The surface covered here lies on the phosphocarrier protein HPr from Pseudomonadota, and takes in its N-terminal strand, the neighbouring strands and part of a helix. The binder is an antibody Fv, numbered sequentially along each chain. All structures and outcomes below come from model predictions, not from experiments.

Target: MIKKKLTITNQLGLHARASMKLHDLANRFESRVNIQTSTTCIDAKDILEIMSLAASKGSDITLTCDGPDEKSAINDISRLIENKFDEE

Starting design: VH: EVQLVESGGGLVQPGGSLRLSCAASGFTINEFTFHWVRQAPGKGLEWVAYIFDGGIFISYADSVKGRFTISADTSKNTAYLQMNSLRAEDTAVYYCAREEWIKIGPGYIESTDYFTYWGQGTLVTVSS VL: DIQMTQSPSSLSASVGDRVTITCRASQSISNYLAWYQQKPGKAPKLLIYSASSLQSGVPSRFSGSRSGTDFTLTISSLQPEDFATYYCQQYYRSPYTFGQGTKVEIK

A model of the two together, with the target as the first chain:
């Protein structure tokens, strides 16, 4: 299991399009993928849970990947977030 | 100051049960993955289990699966290892250990599964 | 499961000697390798993480290196306080396995 703390830096945060990109990427992996804020933990393979997180620019999140491909999952998903969901 | 304190070790007969506790201080237990690592007398180290996020993430070594249960109580800032159906080969000093967060870039911190913080250990002896 | 084969199982050396301990992984673990020192009756102490990174507070005579799946802990000039048992540990994937240990005895 591997965890990474990240900050949401894109202007619109986890809005609908960013949430869909996260969902689609997370579902490419066998590993479990969770995202936590200080108050909420969600399954990144469930679009409704991602949308409910409503993380804005400047939000600190913890990304957790657990499974046989966890190293690839943490790298690819964190890169998507670090690259501002390829929107900026 | 980070501290980990194990308790609950003792002498037990084969087939018996014990519950170990790991009381944490200096940090909030649900932010870190906790591990149990054991060492049989005169032998090497063996990873036993981890727990993260109140039990959303749990894993066990094959040698203890189905017999041991790891848990945590965030209100008491304490992790537990319930050991059932104990065998002679479970005789060991049991350590709880905590991971570290390392900075890997600006604003990015990654967890590790190596152990910077260890408790003092508690001895479990399984003998007739 | 990833097996960690550590060698030698024990060694004797004099103060000031260069000591080398080797650990080999049964498969690629990248640089997810840690080294620990353990003295009798004490918990292990982290020396090296990420194969070659020195933990804070650890003397600079300790170093780690990687060549493929072979990992080396080196003590450049052995000191009396370095009498201990040393373990490698992979943390690439659970179960997080340890080497069998190397006991270092001072002559």
């Amino acid at each position: 299991m591997i965890k990474k703390k990240l900050t949401i830096t894109n202007q619109l945060g986890l809005h609908a399009r960013a949430s869909m990109k996260l969902h689609d990427l997370a579902n490419r992996f066998e590993s479990r993928v969770n995202i936590q804020t200080s108050t909420t933990c969600i399954d990144a393979k469930d679009i409704l849970e991602i949308m409910s997180l409503a993380a804005s620019k400047g939000s600190d999140i913890t990304l957790t990947c657990d499974g046989p491909d966890e190293k690839s999952a943490i790298n690819d998903i964190s890169r998507l977030i670090e690259n501002k969901f390829d929107e900026e | 100051e980070v501290q980990l304190v194990e308790s609950g070790g003792g002498l037990v007969q084969p087939g018996g049960s014990l519950r170990l506790s790991c009381a944490a201080s200096g940090f909030t237990i649900n932010e870190f993955t906790f591990h149990w690592v054991r060492q049989a007398p005169g032998k090497g180290l063996e990873w036993v289990a981890y727990i993260f996020d109140g039990g959303i993430f749990i894993s066990y070594a094959d040698s203890v699966k189905g017999r041991f249960t790891i848990s945590a109580d965030t209100s008491k800032n304490t992790a537990y290892l319930q050991m059932n159906s104990l065998r002679a080969e479970d005789t060991a000093v049991y350590y709880c250990a905590r991971e570290e967060w390392i900075k890997i870039g600006p604003g990015y911190i990654e967890s590790t599964d190596y152990f910077t913080y260890w408790g003092q250990g508690t001895l479990v002896t399984v003998s007739s | 499961d990833i097996q960690m084969t550590q060698s030698p199982s024990s060694l004797s050396a004099s103060v000031g000697d260069r000591v080398t301990i080797t650990c080999r992984a049964s498969q690629s673990i990248s640089n997810y390798l840690a080294w620990y020192q353990q003295k009798p009756g004490k918990a292990p102490k982290l020396l090296i993480y990420s194969a070659s990174s020195l933990q804070s507070g650890v003397p600079s005579r300790f170093s780690g290196s990687r060549s493929g799946t072979d990992f080396t802990l080196t003590i450049s000039s052995l000191q009396p306080e370095d009498f201990a048992t040393y373990y490698c540990q992979q943390y690439y994937r659970s179960p997080y396995t340890f080497g069998q240990g190397t006991k270092v005895e001072i002559k």

At the start, heavy CDR-H2 sets aromatic rings against target Met1 and the sheet around it. CDR-H3 pairs its backbone with target Lys3 and Lys5, while the light chain reaches target Met1 and Lys71. Each trial is compared with the template, the best design so far.

## Trial 1: light position 93

With light R93N, predicted target binding is preserved. The arginine in CDR-L3 only grazes target Pro68, and the asparagine only grazes Glu70 and Lys71. Neither makes a firm contact, which may be why removing the charge matters little here. The template keeps the arginine.

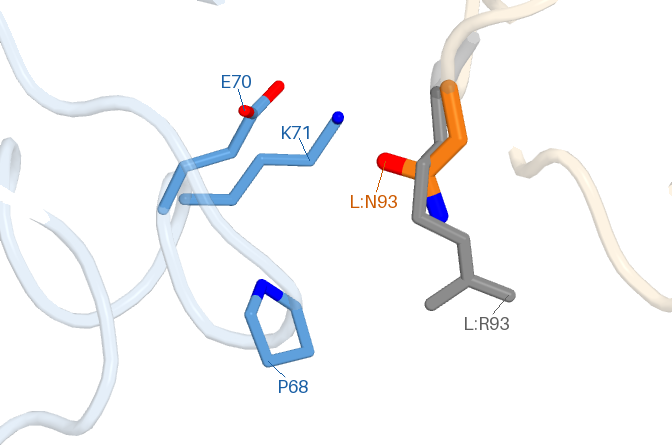
Light R93N near target Pro68, Glu70 and Lys71, with the old side chain gray, the new one orange and target residues blue. Throughout, dashed lines are the polar contacts of just the one model drawn; a bond that most other predictions lack is treated as absent in the text.

## Trial 2: heavy position 52

Heavy F52Y improves predicted affinity. The phenylalanine in CDR-H2 rests against target Met1, Lys3 and Thr64. Tyrosine keeps the first two contacts, gives up Thr64 and hydrogen-bonds to Gln36. The likely advantage is a similar ring with a hydroxyl suited to this partly polar strand surface. F52Y enters the template.

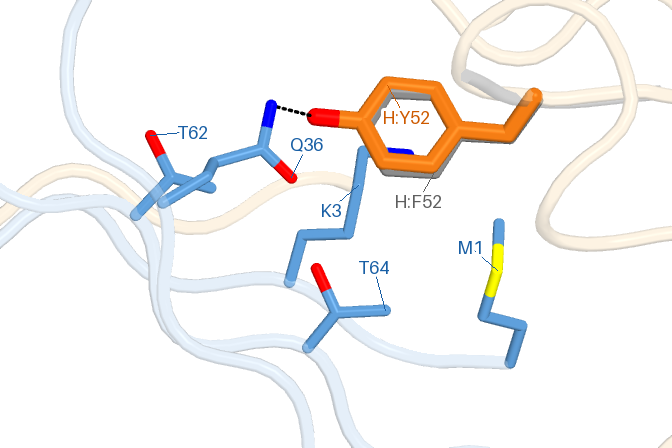
Heavy F52Y with target Met1, Lys3, Gln36 and Thr64.

## Trial 3: heavy CDR-H1 and CDR-H2

Modelled engagement by the heavy T33S + Y52L + I56A + F57Y variant wanes sharply, and no reliable binding orientation emerges. In the template, heavy Thr33 and Tyr52 both contact target Met1 and Lys3, Ile56 lies against Cys41, and Phe57 spans Met1, Arg32, Asn34, Thr64 and Asp66. Shrinking three side chains plausibly thins this packing, but no one substitution can be blamed. None is kept.

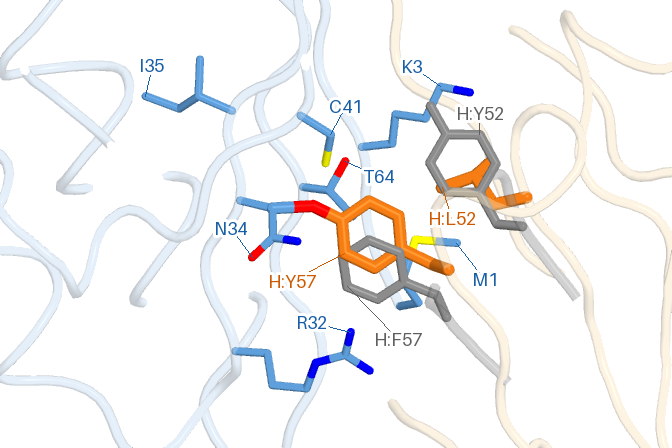
Heavy F57Y and Y52L with target Met1, Lys3, Arg32, Asn34 and Thr64.

## Trial 4: heavy 109 and 110, light 96

For heavy I109T + E110Y with light Y96H, the predicted consequence for complex formation is a large loss. In the template, heavy Ile109 pairs its backbone with target Lys5, heavy Glu110 rests on Ile2, and light Tyr96 hydrogen-bonds to the Met1 backbone. All three lie along the target's first strand. The variant cannot be placed with confidence, so the cause stays unresolved and the template stands.

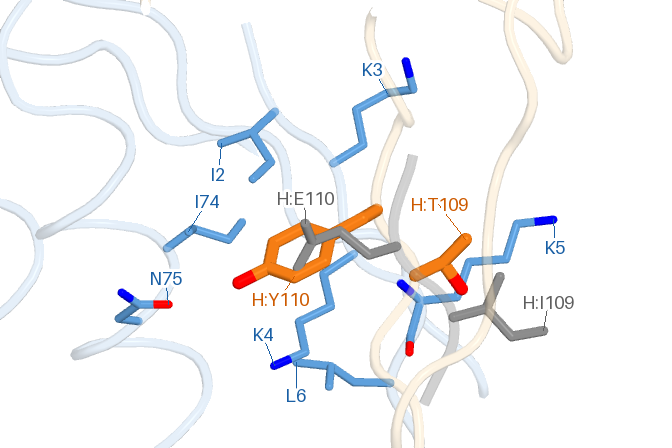
Heavy E110Y and I109T laid onto the template's pose, beside target Ile2, Lys3, Lys4 and Lys5.

## Trial 5: heavy CDR-H3 and light 92

When heavy E99D + I109E + S111W and light Y92N are introduced, the predicted complex is weaker. Heavy Asp99 retains the salt bridge to target Lys3, and Glu109 adds one to Lys5. However, heavy Trp111 lacks the serine's side-chain hydrogen bonds to Lys3, heavy Trp101 loses its packing there, and light Asn92 no longer packs against Lys71. The extra charge pair apparently cannot offset these losses, and the set is dropped.

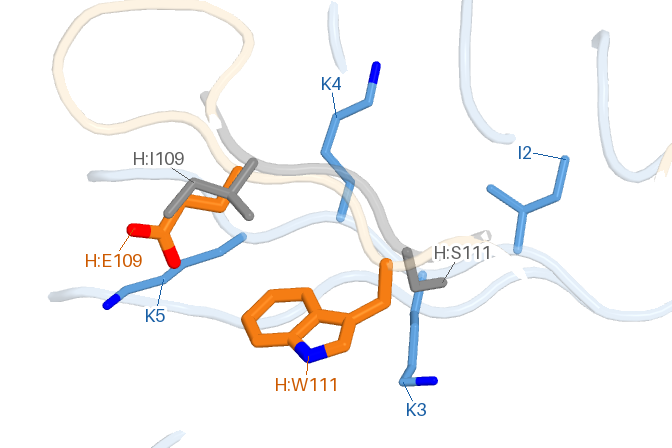
Heavy S111W and I109E with target Ile2, Lys3, Lys4 and Lys5.

## Trial 6: heavy 33, light 32 and 91

With heavy T33D and light Y32W + Y91Q, predicted binding is diminished. Heavy Asp33 turns a hydrogen bond to target Lys3 into a salt bridge. Light Trp32 adds Ile2 to the old Lys71 contact, and light Gln91 gains a backbone hydrogen bond to Lys71, though heavy Glu110 leaves Ile2. These mostly attractive contacts do not explain the decline. The template is unchanged.

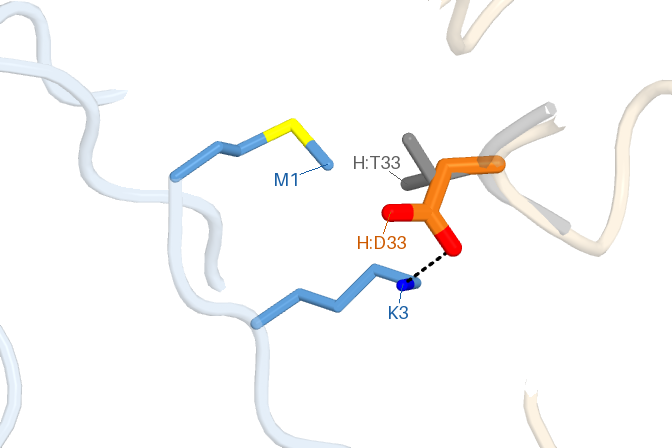
Heavy T33D with target Met1 and Lys3.

## Trial 7: heavy 101 and 110, light 96

Heavy W101Y + E110P with light Y96K greatly weakens predicted affinity, leaving no dependable pose. The original residues contact target Lys3 and Lys5, Ile2, and Met1, respectively. Proline could distort the strand-pairing stretch of CDR-H3, and lysine brings positive charge toward a lysine-rich region. Both are only possibilities, and all three substitutions are discarded.

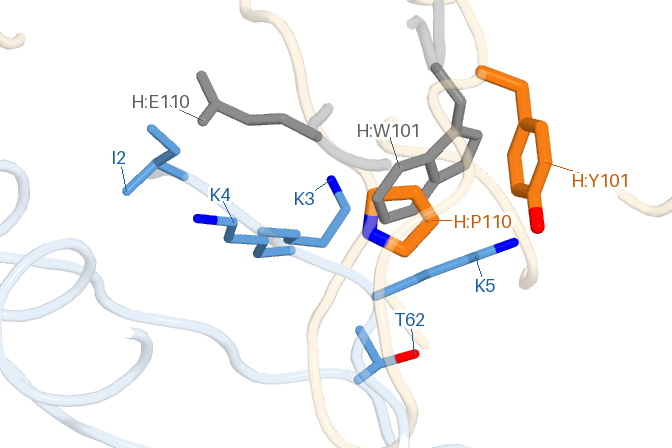
Heavy W101Y and E110P laid onto the template's pose, beside target Ile2, Lys3, Lys4 and Lys5.

## Trial 8: heavy position 52

Computed engagement by the heavy Y52W variant falls steeply, and the model cannot settle on an orientation. Tyrosine lies against target Met1 and Lys3 with its hydroxyl bonded to Gln36. Tryptophan lacks that hydroxyl, but so does the original phenylalanine, so the bulkier double ring is a likelier cause of so large a drop. Tyrosine stays.

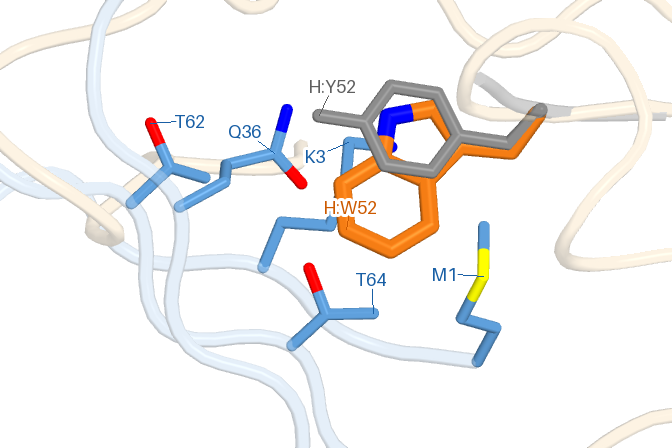
Heavy Y52W laid onto the template's pose, beside target Met1, Lys3, Gln36 and Thr64.

## Trial 9: heavy 50, 99, 111 and 113

Heavy Y50F + E99F + S111Y + D113L brings a large predicted loss in complex formation, with no trustworthy placement. It removes the heavy Tyr50 hydroxyl that bonds to target Asp66, along with the Glu99 carboxylate and Ser111 hydroxyl that hold target Lys3. Heavy Asp113 only brushes Met1. Leaving charged target groups without polar partners is a plausible cost, and the template stands.

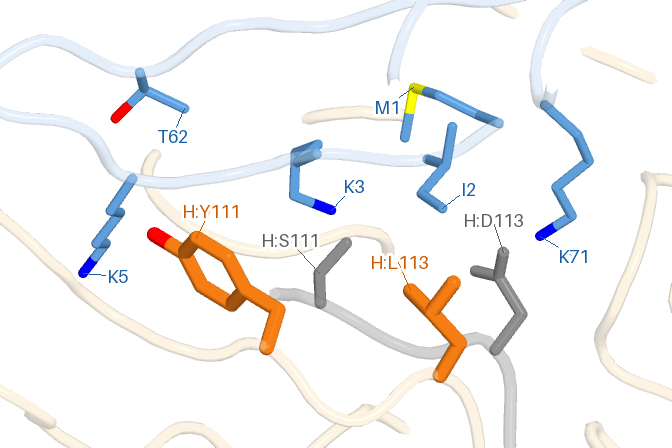
Heavy S111Y and D113L laid onto the template's pose, beside target Met1, Ile2, Lys3 and Lys5.

## Trial 10: light position 96

When light Y96W is introduced, the predicted complex is about as tight as before. The tyrosine's hydrogen bond to the target Met1 backbone disappears, and the pose shifts. Heavy Thr33 and Tyr50 leave Met1, while heavy Trp101 moves onto it and heavy Tyr52 bonds to Lys3. The exchanges seem to balance, and the substitution is not adopted.

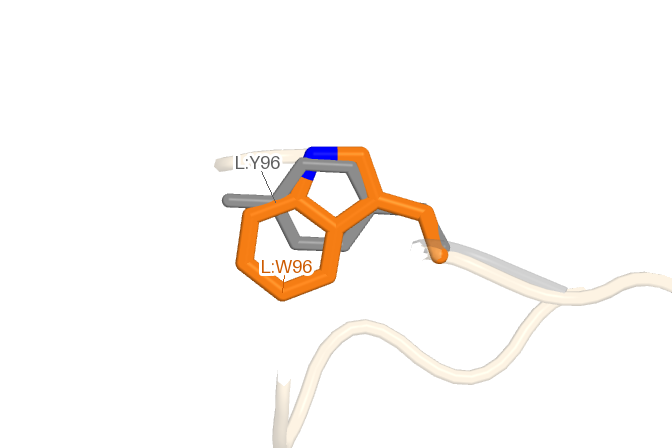
Light Y96W, with the old binder laid onto the new pose and no target residue close enough to draw.

## Trial 11: heavy position 100

With heavy E100D, predicted binding is enhanced. Neither acid holds a steady contact with the target. Elsewhere, heavy Asp53 gains a hydrogen bond to target Gln36, heavy Thr112 packs against Ile2, and the light Tyr91 backbone bonds to Lys71. The shorter side chain may act indirectly by changing how CDR-H3 sits. E100D joins the template.

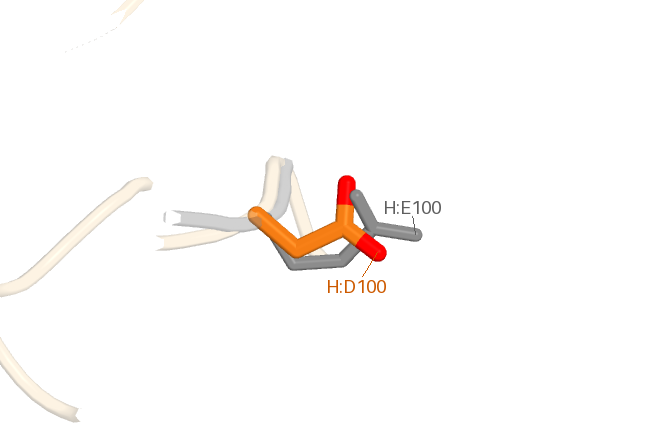
Heavy E100D, with no target residue close enough to draw.

## Trial 12: heavy 104 and 109, light 30 and 95

Heavy I104L + I109Y with light S30D + P95S improves predicted affinity. The pose shifts: heavy Tyr109 pairs its backbone with target Lys3, where isoleucine paired with Lys5, and also packs against that lysine. Heavy Tyr50 and the Ile58 backbone gain hydrogen bonds to target Arg32, and heavy Tyr52 gains one to Lys3. Heavy Thr33 loses Met1 and Lys3, and Tyr50 loses Met1.

Heavy Leu104 only skims target Ile2, and neither light position makes steady contact. The new strand register may fit better, but the credit belongs to the group, and all four are carried forward.

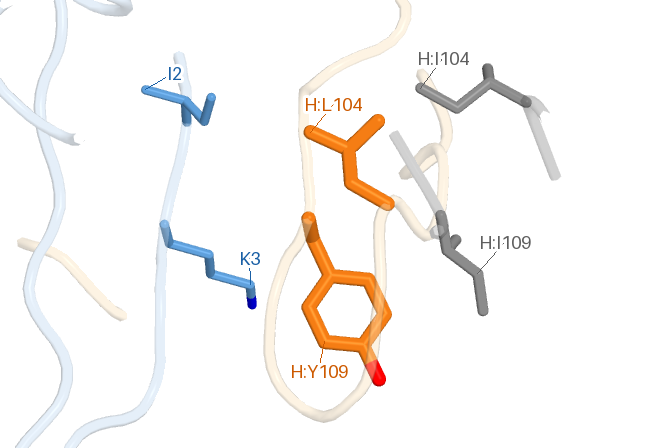
Heavy I109Y and I104L near target Ile2 and Lys3, with the old binder laid onto the new pose.

## Trial 13: heavy 58 and 101, light 32

Predicted engagement by the variant with heavy I58W + W101Y and light Y32D wanes. Heavy Trp58 loses the backbone hydrogen bond to target Arg32, and the smaller Tyr101 keeps Lys3 but not Met1. Light Asp32 loses the tyrosine's hydrogen bond to Lys71 despite its complementary charge, perhaps for lack of reach. A new salt bridge from heavy Asp53 to Lys3 apparently does not compensate. The set is dropped.

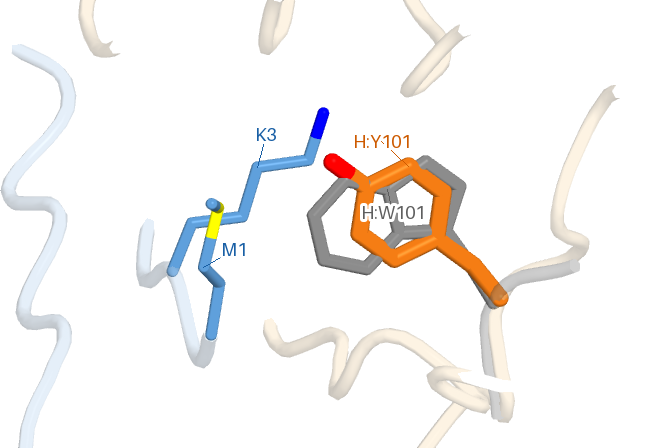
Heavy W101Y with target Met1 and Lys3.

## Trial 14: light position 94

Light S94G makes essentially no difference to predicted complex formation. Glycine gives up the serine's hydrogen bond to the target Met1 backbone. Light Tyr32 also releases Lys71, and heavy Glu110 leaves Ile2. These contacts appear dispensable in this template, which nevertheless keeps serine.

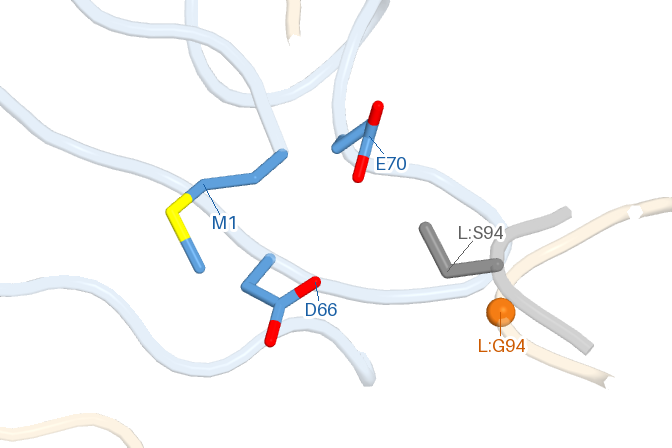
Light S94G with target Met1, Asp66 and Glu70.

## Trial 15: heavy CDR-H2

When heavy Y52W + G55K + F57H + I58L is introduced, the predicted complex is much weaker. Heavy Trp52 contacts target Met1 and Lys3 but loses the hydrogen bond to Lys3. Lys55 and Leu58 lose backbone bonds to target Asn34 and Arg32, and the broad footprint of Phe57 shrinks to Asn34 alone with histidine. Much of the loop's hold on the sheet goes at once, which probably explains the drop. Nothing is kept.

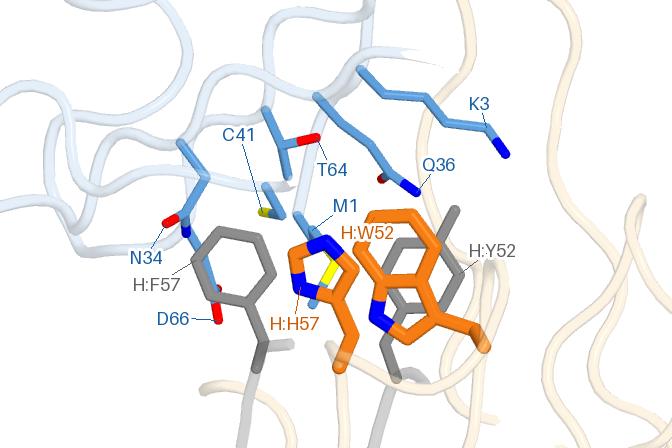
Heavy F57H and Y52W with target Met1, Lys3, Asn34, Thr64 and Asp66.

## Trial 16: heavy 30, 32 and 113

With heavy N30S + F32Y + D113N, predicted binding is enhanced. The two CDR-H1 positions make no steady target contact, and position 113 just brushes Met1 before and after. Heavy Ile56 gains packing against target Asn34, light Arg93 bonds to the Pro68 backbone, and light Ser94 bonds to Glu70. Heavy Tyr108 and Glu110 lose Ile74 and Ile2, respectively. The benefit looks indirect, and all three enter the template together.

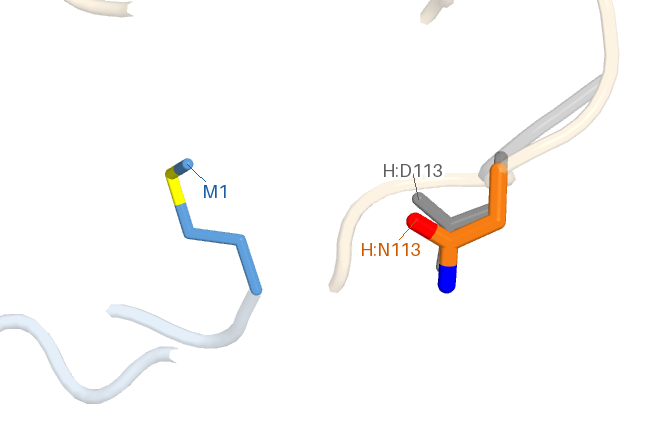
Heavy D113N with target Met1.

## Trial 17: heavy position 104

Heavy L104H leaves predicted affinity about as it is. Leucine only skims target Ile2 and histidine makes no lasting contact, while heavy Glu110 returns to Ile2. This part of CDR-H3 seems to contribute little directly, and leucine stays.

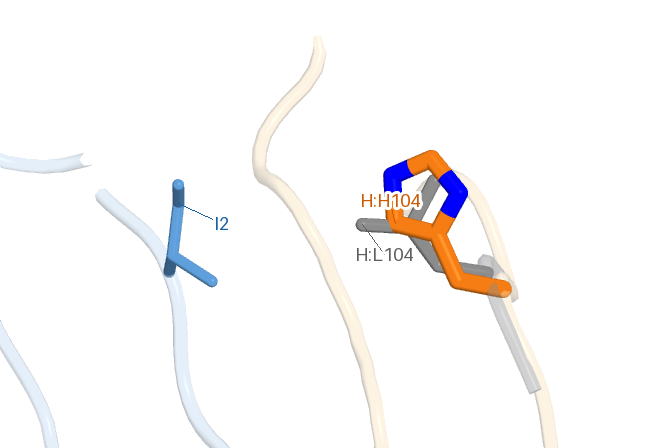
Heavy L104H with target Ile2.

## The final design

The best design overall comes from trial 16, with a confidently modelled interface and far better predicted binding than the start. It carries heavy N30S + F32Y + F52Y + E100D + I104L + I109Y + D113N and light S30D + P95S.

Final sequence: VH: EVQLVESGGGLVQPGGSLRLSCAASGFTISEYTFHWVRQAPGKGLEWVAYIYDGGIFISYADSVKGRFTISADTSKNTAYLQMNSLRAEDTAVYYCAREDWIKLGPGYYESTNYFTYWGQGTLVTVSS VL: DIQMTQSPSSLSASVGDRVTITCRASQSIDNYLAWYQQKPGKAPKLLIYSASSLQSGVPSRFSGSRSGTDFTLTISSLQPEDFATYYCQQYYRSSYTFGQGTKVEIK

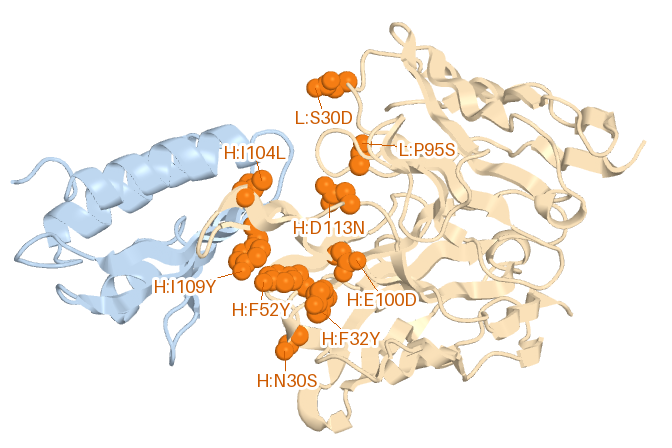
The whole final complex, with the target pale blue, the binder pale orange and side chains that differ from the start as orange spheres.

The predictions favor aromatic packing around target Met1 and Lys3, supplied by heavy Tyr52, Phe57, Trp101 and Tyr109. At heavy 52, tyrosine is preferred to phenylalanine, and tryptophan is best avoided. They also favor an extended CDR-H3 along the target's first strand, with heavy Gly107, Tyr109 and Ser111 pairing backbones with Lys5, Lys3 and Met1, and Tyr108 covering Ile2 and Lys4.

Around this core, the favored design uses polar side chains. Heavy Tyr50 bonds to target Arg32 and Asp66, heavy Asp53 to Gln36, and heavy Glu110 and light Tyr32 to Lys71. Light 93 and 94 and heavy 104 each tolerate the single substitution tried, while the shorter acid is preferred at heavy 100, away from the target.

The predictions argue against remodelling CDR-H2 wholesale or counting on an added salt bridge to make up for lost packing. Bulky rings at heavy 111 and replacements of heavy Phe57 or Trp101 also look risky, though these are only tested alongside other substitutions.